Reshaping a helical minibinder against the phosphocarrier protein HPr

The starting design is a 90-residue minibinder that lays its second and third helices against the phosphocarrier protein HPr from Desulfovibrionales. All structures and binding changes here are computed predictions, not laboratory measurements.

Target sequence: MDTQTNVSETQRQYLTRRVCVVNELGLHARPAARLAQEAQKFSSRILLKAGAQEVDAKSILDILTLAARNGCGLEIMASGEDAAQAVEHLARLFRTKFQEG

Starting design: SKAMRRLIPQLIKAVAEMRKIAKEAGKKKEAAKKLITKIKDVGLKRIKKEFDRVRSEPVPDPEASLTVLKVLSDDILMKVKEAKAVAEAQ

The predicted pose of the binder on its target:
């Protein structure tokens, strides 16, 4: 449990979870809005990563920039007090197609 | 719907502010230009699409439509504010 604490104050630790866009129309405006709205409920910093591209999961404009299509694999990355809860909650949104049916 | 009509003045204000910042961003900082481009290319186009969708259909889920427009409007206003701050920072 002892730590390497005094060297890396600038390095952020992210919990990560792989997810897939299963919505037939991809991560378009309605699922993107729901994702941003739900992400804003958490105090953690939350990013979405697609390949080399990372965007702020709390910003619908940033999310839409990904242009994530059906079948796209993404990584949810969260850092903060509620990071574990955030990752689990947002991963469930992906699994349930943001309740689009 | 009533909620849609309340959003229109906010969007008009956001567009007006964006046009002012676009002029200043072109003179000052590339980062502010990038923010304005994202607002124009993604944000405003998606707001127009959602207005068109609401006008052309019986709305089976009006809450989803209002959520899209509210979240877009708030994010656009926040990004306009950020672009203004970047432009003013020199």
């Amino acid at each position: 449990m002892d730590t390497q604490t005094n060297v890396s104050e600038t390095q952020r630790q992210y919990l990560t979870r792989r997810v897939c866009v299963v919505n037939e129309l991809g991560l378009h405006a309605r699922p993107a809005a729901r994702l941003a709205q739900e992400a804003q409920k958490f105090s953690s910093r939350i990013l979405l990563k697609a390949g080399a591209q990372e965007v702020d999961a709390k910003s619908i404009l940033d999310i839409l920039t990904l242009a994530a299509r059906n079948g796209c694999g993404l990584e949810i990355m969260a850092s903060g007090e509620d990071a574990a809860q955030a990752v689990e909650h947002l991963a469930r949104l992906f699994r349930t197609k943001f309740q689009e049916g | 719907s009533k909620a849609m009509r309340r959003l229109i003045p906010q969007l008009i204000k956001a567009v007006a502010e964006m046009r002012k910042i676009a002029k200043e961003a072109g003179k000052k900082k590339e980062a502010a230009k990038k923010l304005i481009t994202k607002i124009k290319d993604v944000g405003l186009k998606r707001i127009k699409k959602e207005f068109d969708r609401v006008r052309s259909e019986p709305v089976p889920d009006p809450e989803a439509s209002l959520t899209v427009l509210k979240v877009l409007s708030d994010d656009i206003l926040m990004k306009v504010k950020e672009a203004k701050a970047v432009a003013e920072a020199q």

On binder helix 3, V68, V71 and L72 cover a largely nonpolar patch around target A29, A33 and I60. Binder D75 hydrogen-bonds to target S59 and the backbone of target I60 and L61. Salt bridges link binder K38 and K79 to target D62, and binder E50 to target R30. This design is the first lead. Below, residues belong to the binder unless marked as the target's.

The first design combines R53A, D75N and K79H, and it underperforms the start in silico by a wide margin. It cannot be placed reliably on HPr. Alanine removes a positive charge near target R30, but the other replacements alter the hydrogen bonding around target S59 and the pairing with target D62. Their separate effects are unknown.

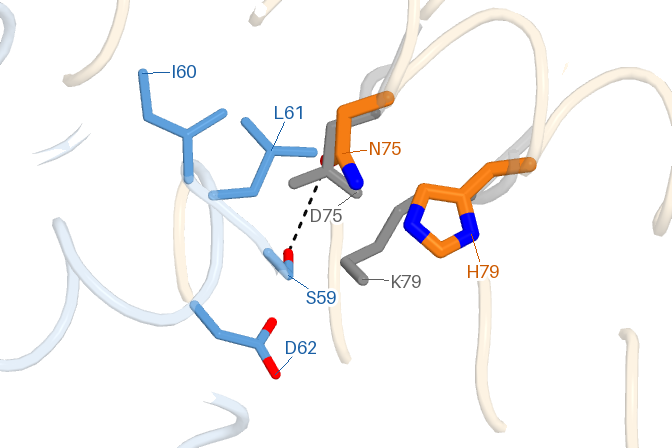
D75N and K79H beside target S59, I60, L61 and D62, with old side chains gray, new ones orange and target residues blue. Dashes in these pictures mark polar contacts in a single prediction; the text counts only contacts that most of the models share.

I39L, in helix 2, underperforms the current lead. Both isomers only graze target L61. A hydrogen bond from S65 to target R30 disappears, but the local contacts offer no explanation.

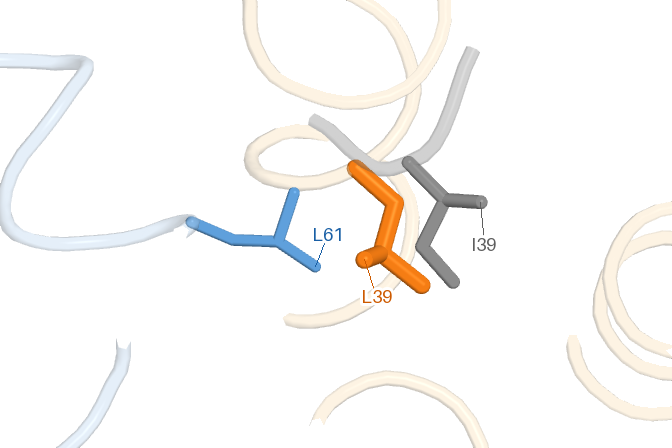
I39L beside target L61.

With D75W, the design underperforms severely, and no dependable binding arrangement emerges. Aspartate can accept hydrogen bonds from backbone amides where a target helix begins. Tryptophan cannot, and is probably too bulky for the site.

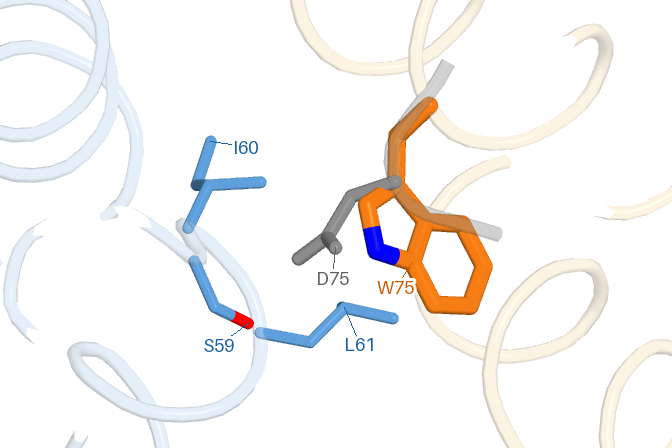
D75W with target S59, I60 and L61.

R5E, L35K and M78K, one on each helix, together far outperform the current lead in silico. None of these positions touches HPr consistently, before or after. Elsewhere, R53 gains a hydrogen bond to target H28, while K38 loses its salt bridge to target D62 and V42 leaves target L64. The benefit may be indirect, through how the helices sit together. All three replacements are carried forward.

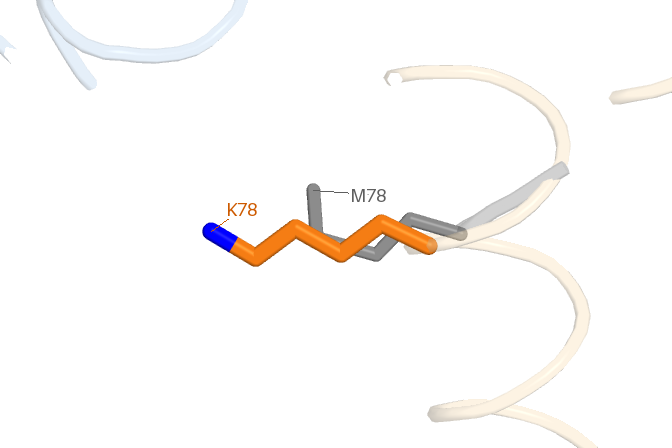
M78K, with no target residue near enough to draw.

The combination of V68Q, L72N and K79L underperforms heavily and leaves the binder's placement uncertain. It makes two side chains polar over the patch formed by target A29, A33, I60 and L61, and removes a charge paired with target D62. Any of these changes could be responsible.

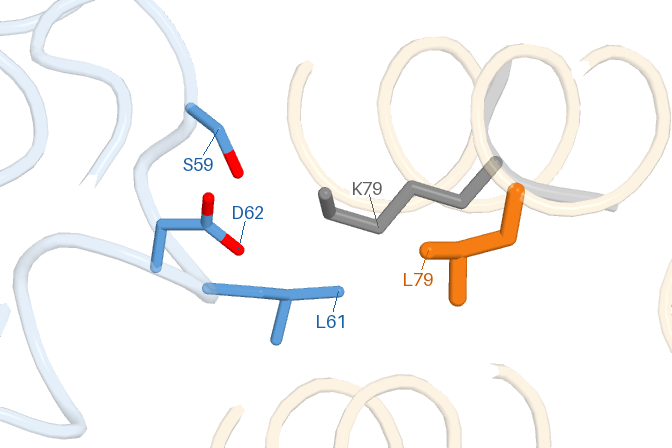
K79L laid onto the earlier pose, with target S59, L61 and D62.

A design carrying E50R, V68A and K79N performs about level with the current lead and is not kept. The salt bridges from positions 50 and 79 to target R30 and D62 vanish, and alanine only brushes the patch valine covered. The binder shifts, however, bringing M4, I8 and L11 of helix 1 against target A29, L64 and L61, respectively, which may compensate.

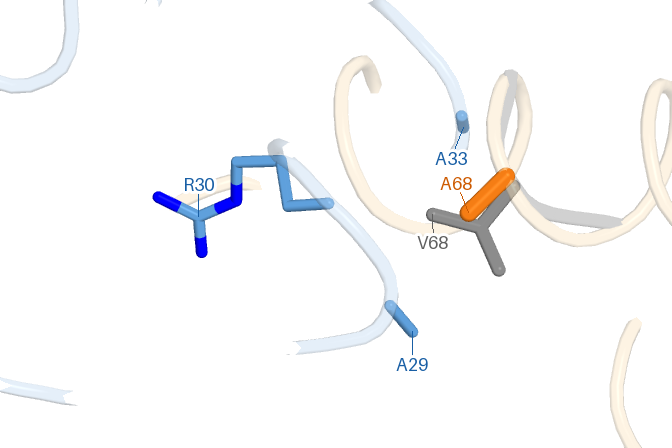
V68A with target A29, R30 and A33.

R46Y, in helix 2, underperforms in silico. Tyrosine keeps arginine's contact with target L64 and also reaches target A29, and neighbouring residues gain packing. Yet R53, E57 and K79 lose polar links to target H28, R30 and S59, respectively. The extra packing apparently does not repay those losses.

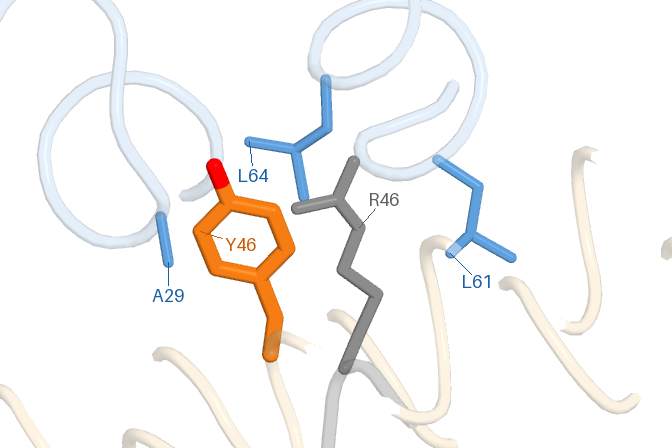
R46Y with target A29, L61 and L64.

D75I underperforms the current lead by a large margin, with no trustworthy placement on HPr. Isoleucine is much nearer aspartate's size than tryptophan is, but its side chain forms no hydrogen bonds. This suggests that the site around target S59 needs a polar partner.

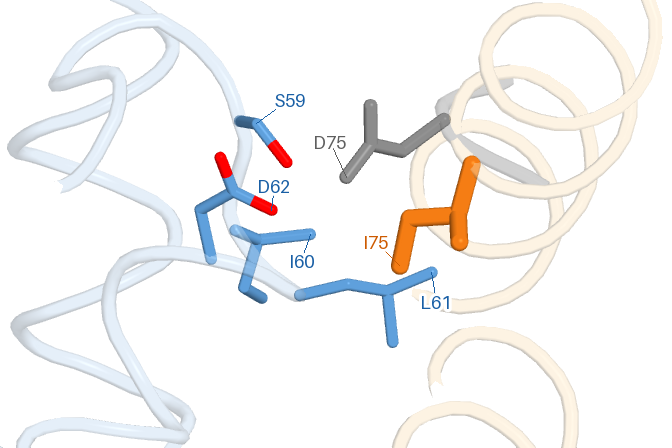
D75I laid onto the earlier pose, with target S59, I60, L61 and D62.

Together, E50R, V68F and I76A underperform sharply, and the complex is too uncertain to read. The replacements reverse a charge facing target R30, enlarge the side chain over target A29 and A33, and trim a marginal contact with target L61. Crowding by phenylalanine is plausible, but this design does not isolate it.

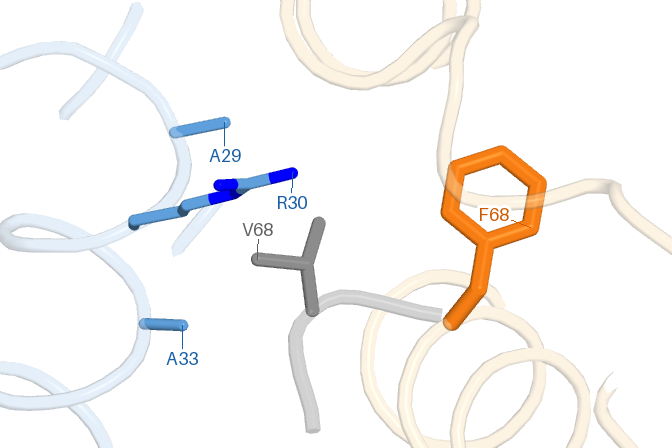
V68F laid onto the earlier pose, with target A29, R30 and A33.

K35L, which restores the original leucine in helix 2, greatly underperforms in silico. Neither residue has a lasting contact with HPr. K38 regains its salt bridge to target D62, and R53 stops resting against target R30. The reversal shows that K35 matters to the earlier gain, perhaps by influencing the arrangement of the helices.

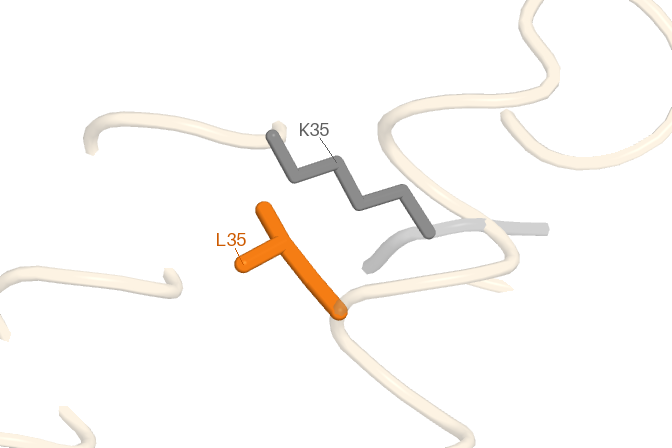
K35L, with no target residue near enough to draw.

The helix 3 replacement L72M underperforms the current lead. Leucine touches both target I60 and L61, whereas methionine keeps only the former, and contacts with target H28 and R30 are lost elsewhere. The branched leucine seems to fit this surface better than a flexible, unbranched chain.

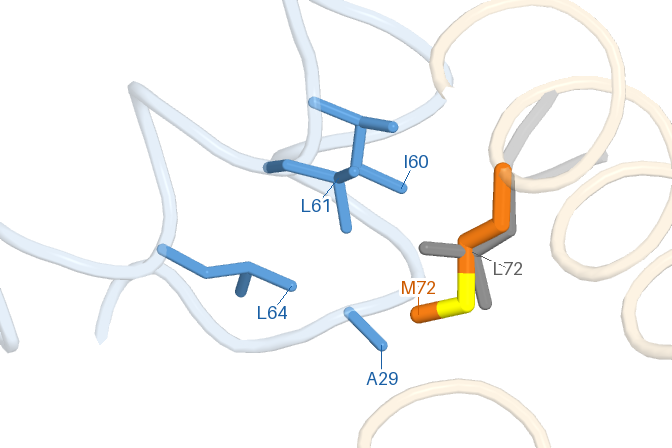
L72M with target A29, I60, L61 and L64.

V68W underperforms drastically, leaving no credible docked arrangement. Valine lies against target A29, R30 and A33, where the small alanines let a helix approach closely. An indole ring probably prevents that approach, consistent with the earlier designs containing phenylalanine and alanine here.

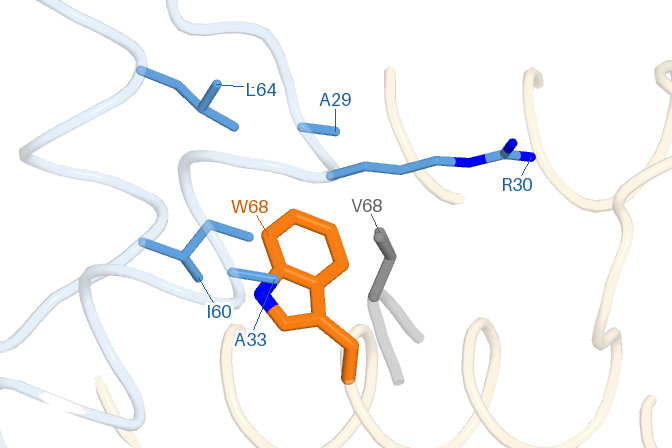
V68W laid onto the earlier pose, with target A29, R30, A33, I60 and L64.

With S73E in helix 3, the design outperforms the current lead in silico and takes its place. Neither serine nor glutamate contacts HPr steadily, so the effect appears indirect. The binder shifts and engages helix 1: I8 meets target L64, L11 meets target L61, and R19 pairs with target D62. In exchange, R46, E50 and R53 give up links to target L64, R30 and H28, respectively.

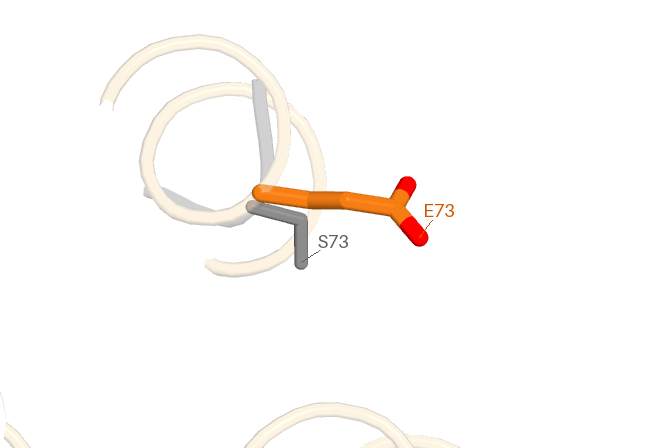
S73E, with no target residue near enough to draw.

Combining P9A, E30G and K35L gives a design that underperforms by a wide margin. None of these positions makes a steady target contact, yet the binder moves and loses the contacts of I8, L11 and R19. K35L is a suspect, given its earlier effect alone, though the other two could alter the helices' shape.

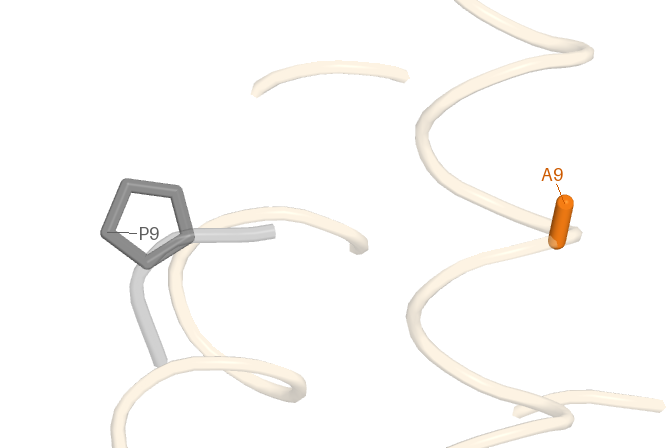
P9A, with the old binder laid onto the new pose and no target residue near enough to draw.

L11T, in helix 1, underperforms severely in silico. Leucine rests against target L61, while the shorter, more polar threonine holds no contact. The binder shifts and I76 also leaves target L61, suggesting that covering this leucine helps hold the arrangement together.

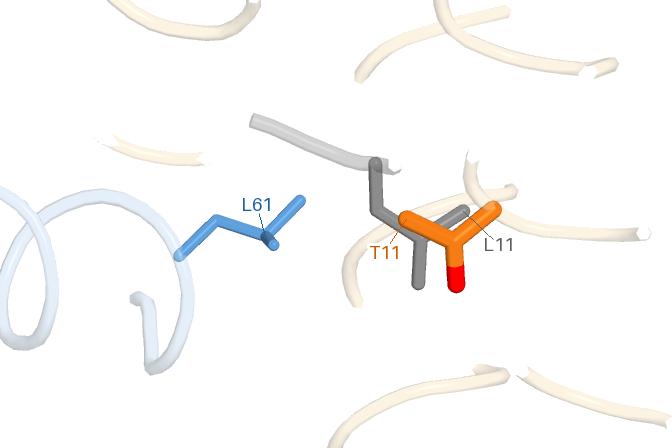
L11T beside target L61.

A64D roughly matches the current lead and is not adopted. Aspartate retains alanine's contact with target R30 and adds a salt bridge to it. The cost of stripping water from the charges may cancel their attraction.

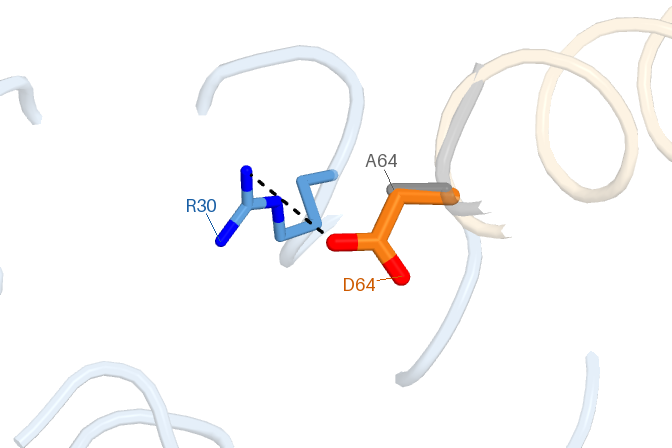
A64D beside target R30.

The design with L11I, I12W and D75F underperforms heavily and has no reliable position on HPr. It reshapes the side chains touching target L61, L64 and T65 and removes the aspartate's hydrogen bonds. Earlier results suggest D75F could suffice, but the helix 1 replacements may contribute.

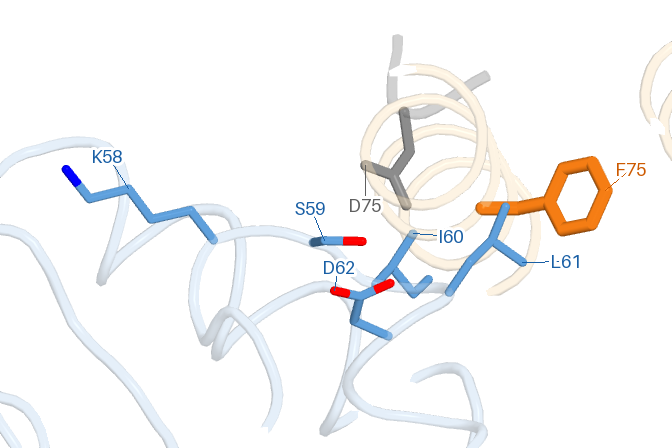
D75F laid onto the earlier pose, with target K58, S59, I60, L61 and D62.

D75T greatly underperforms in silico. Threonine keeps none of aspartate's contacts with target S59, I60 and L61. In addition, I76 leaves target L61 and K79 loses its hydrogen bond to target S59. Polarity alone seems insufficient, and the site probably needs the carboxylate's reach and charge.

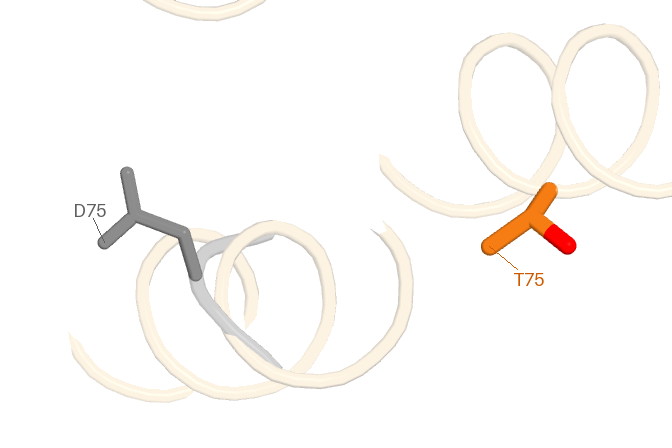
D75T, with the old binder laid onto the new pose and no target residue near enough to draw.

The best design overall carries R5E, L35K, S73E and M78K. It far outperforms the start in silico, and its interface is predicted with confidence.

Final design: SKAMERLIPQLIKAVAEMRKIAKEAGKKKEAAKKKITKIKDVGLKRIKKEFDRVRSEPVPDPEASLTVLKVLEDDILKKVKEAKAVAEAQ

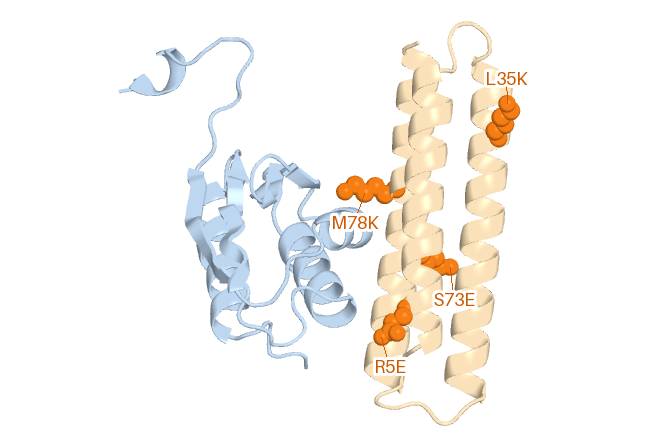
The final complex, with the target pale blue, the binder pale orange and side chains that differ from the start as orange spheres.

Against this target, the predictions favor an aspartate at binder position 75, hydrogen-bonded to target S59 and the backbone of target I60 and L61. Around it they favor aliphatic side chains: I8, L11 and I12 over target L61, L64 and T65, and V71, L72 and I76 around target I60 and L61, with a compact residue such as valine at position 68. Complementary charges line the rim, where R19 and K79 meet target D62, K78 meets target D56 and D61 meets target R30. Away from the interface, K35 and E73 are also favored.

The predictions argue against replacing D75, putting an aromatic ring at position 68, trading L11 for a small polar residue or returning leucine to position 35. Added packing or another salt bridge does not by itself improve predicted binding, so each replacement is best judged by its effect on the whole interface.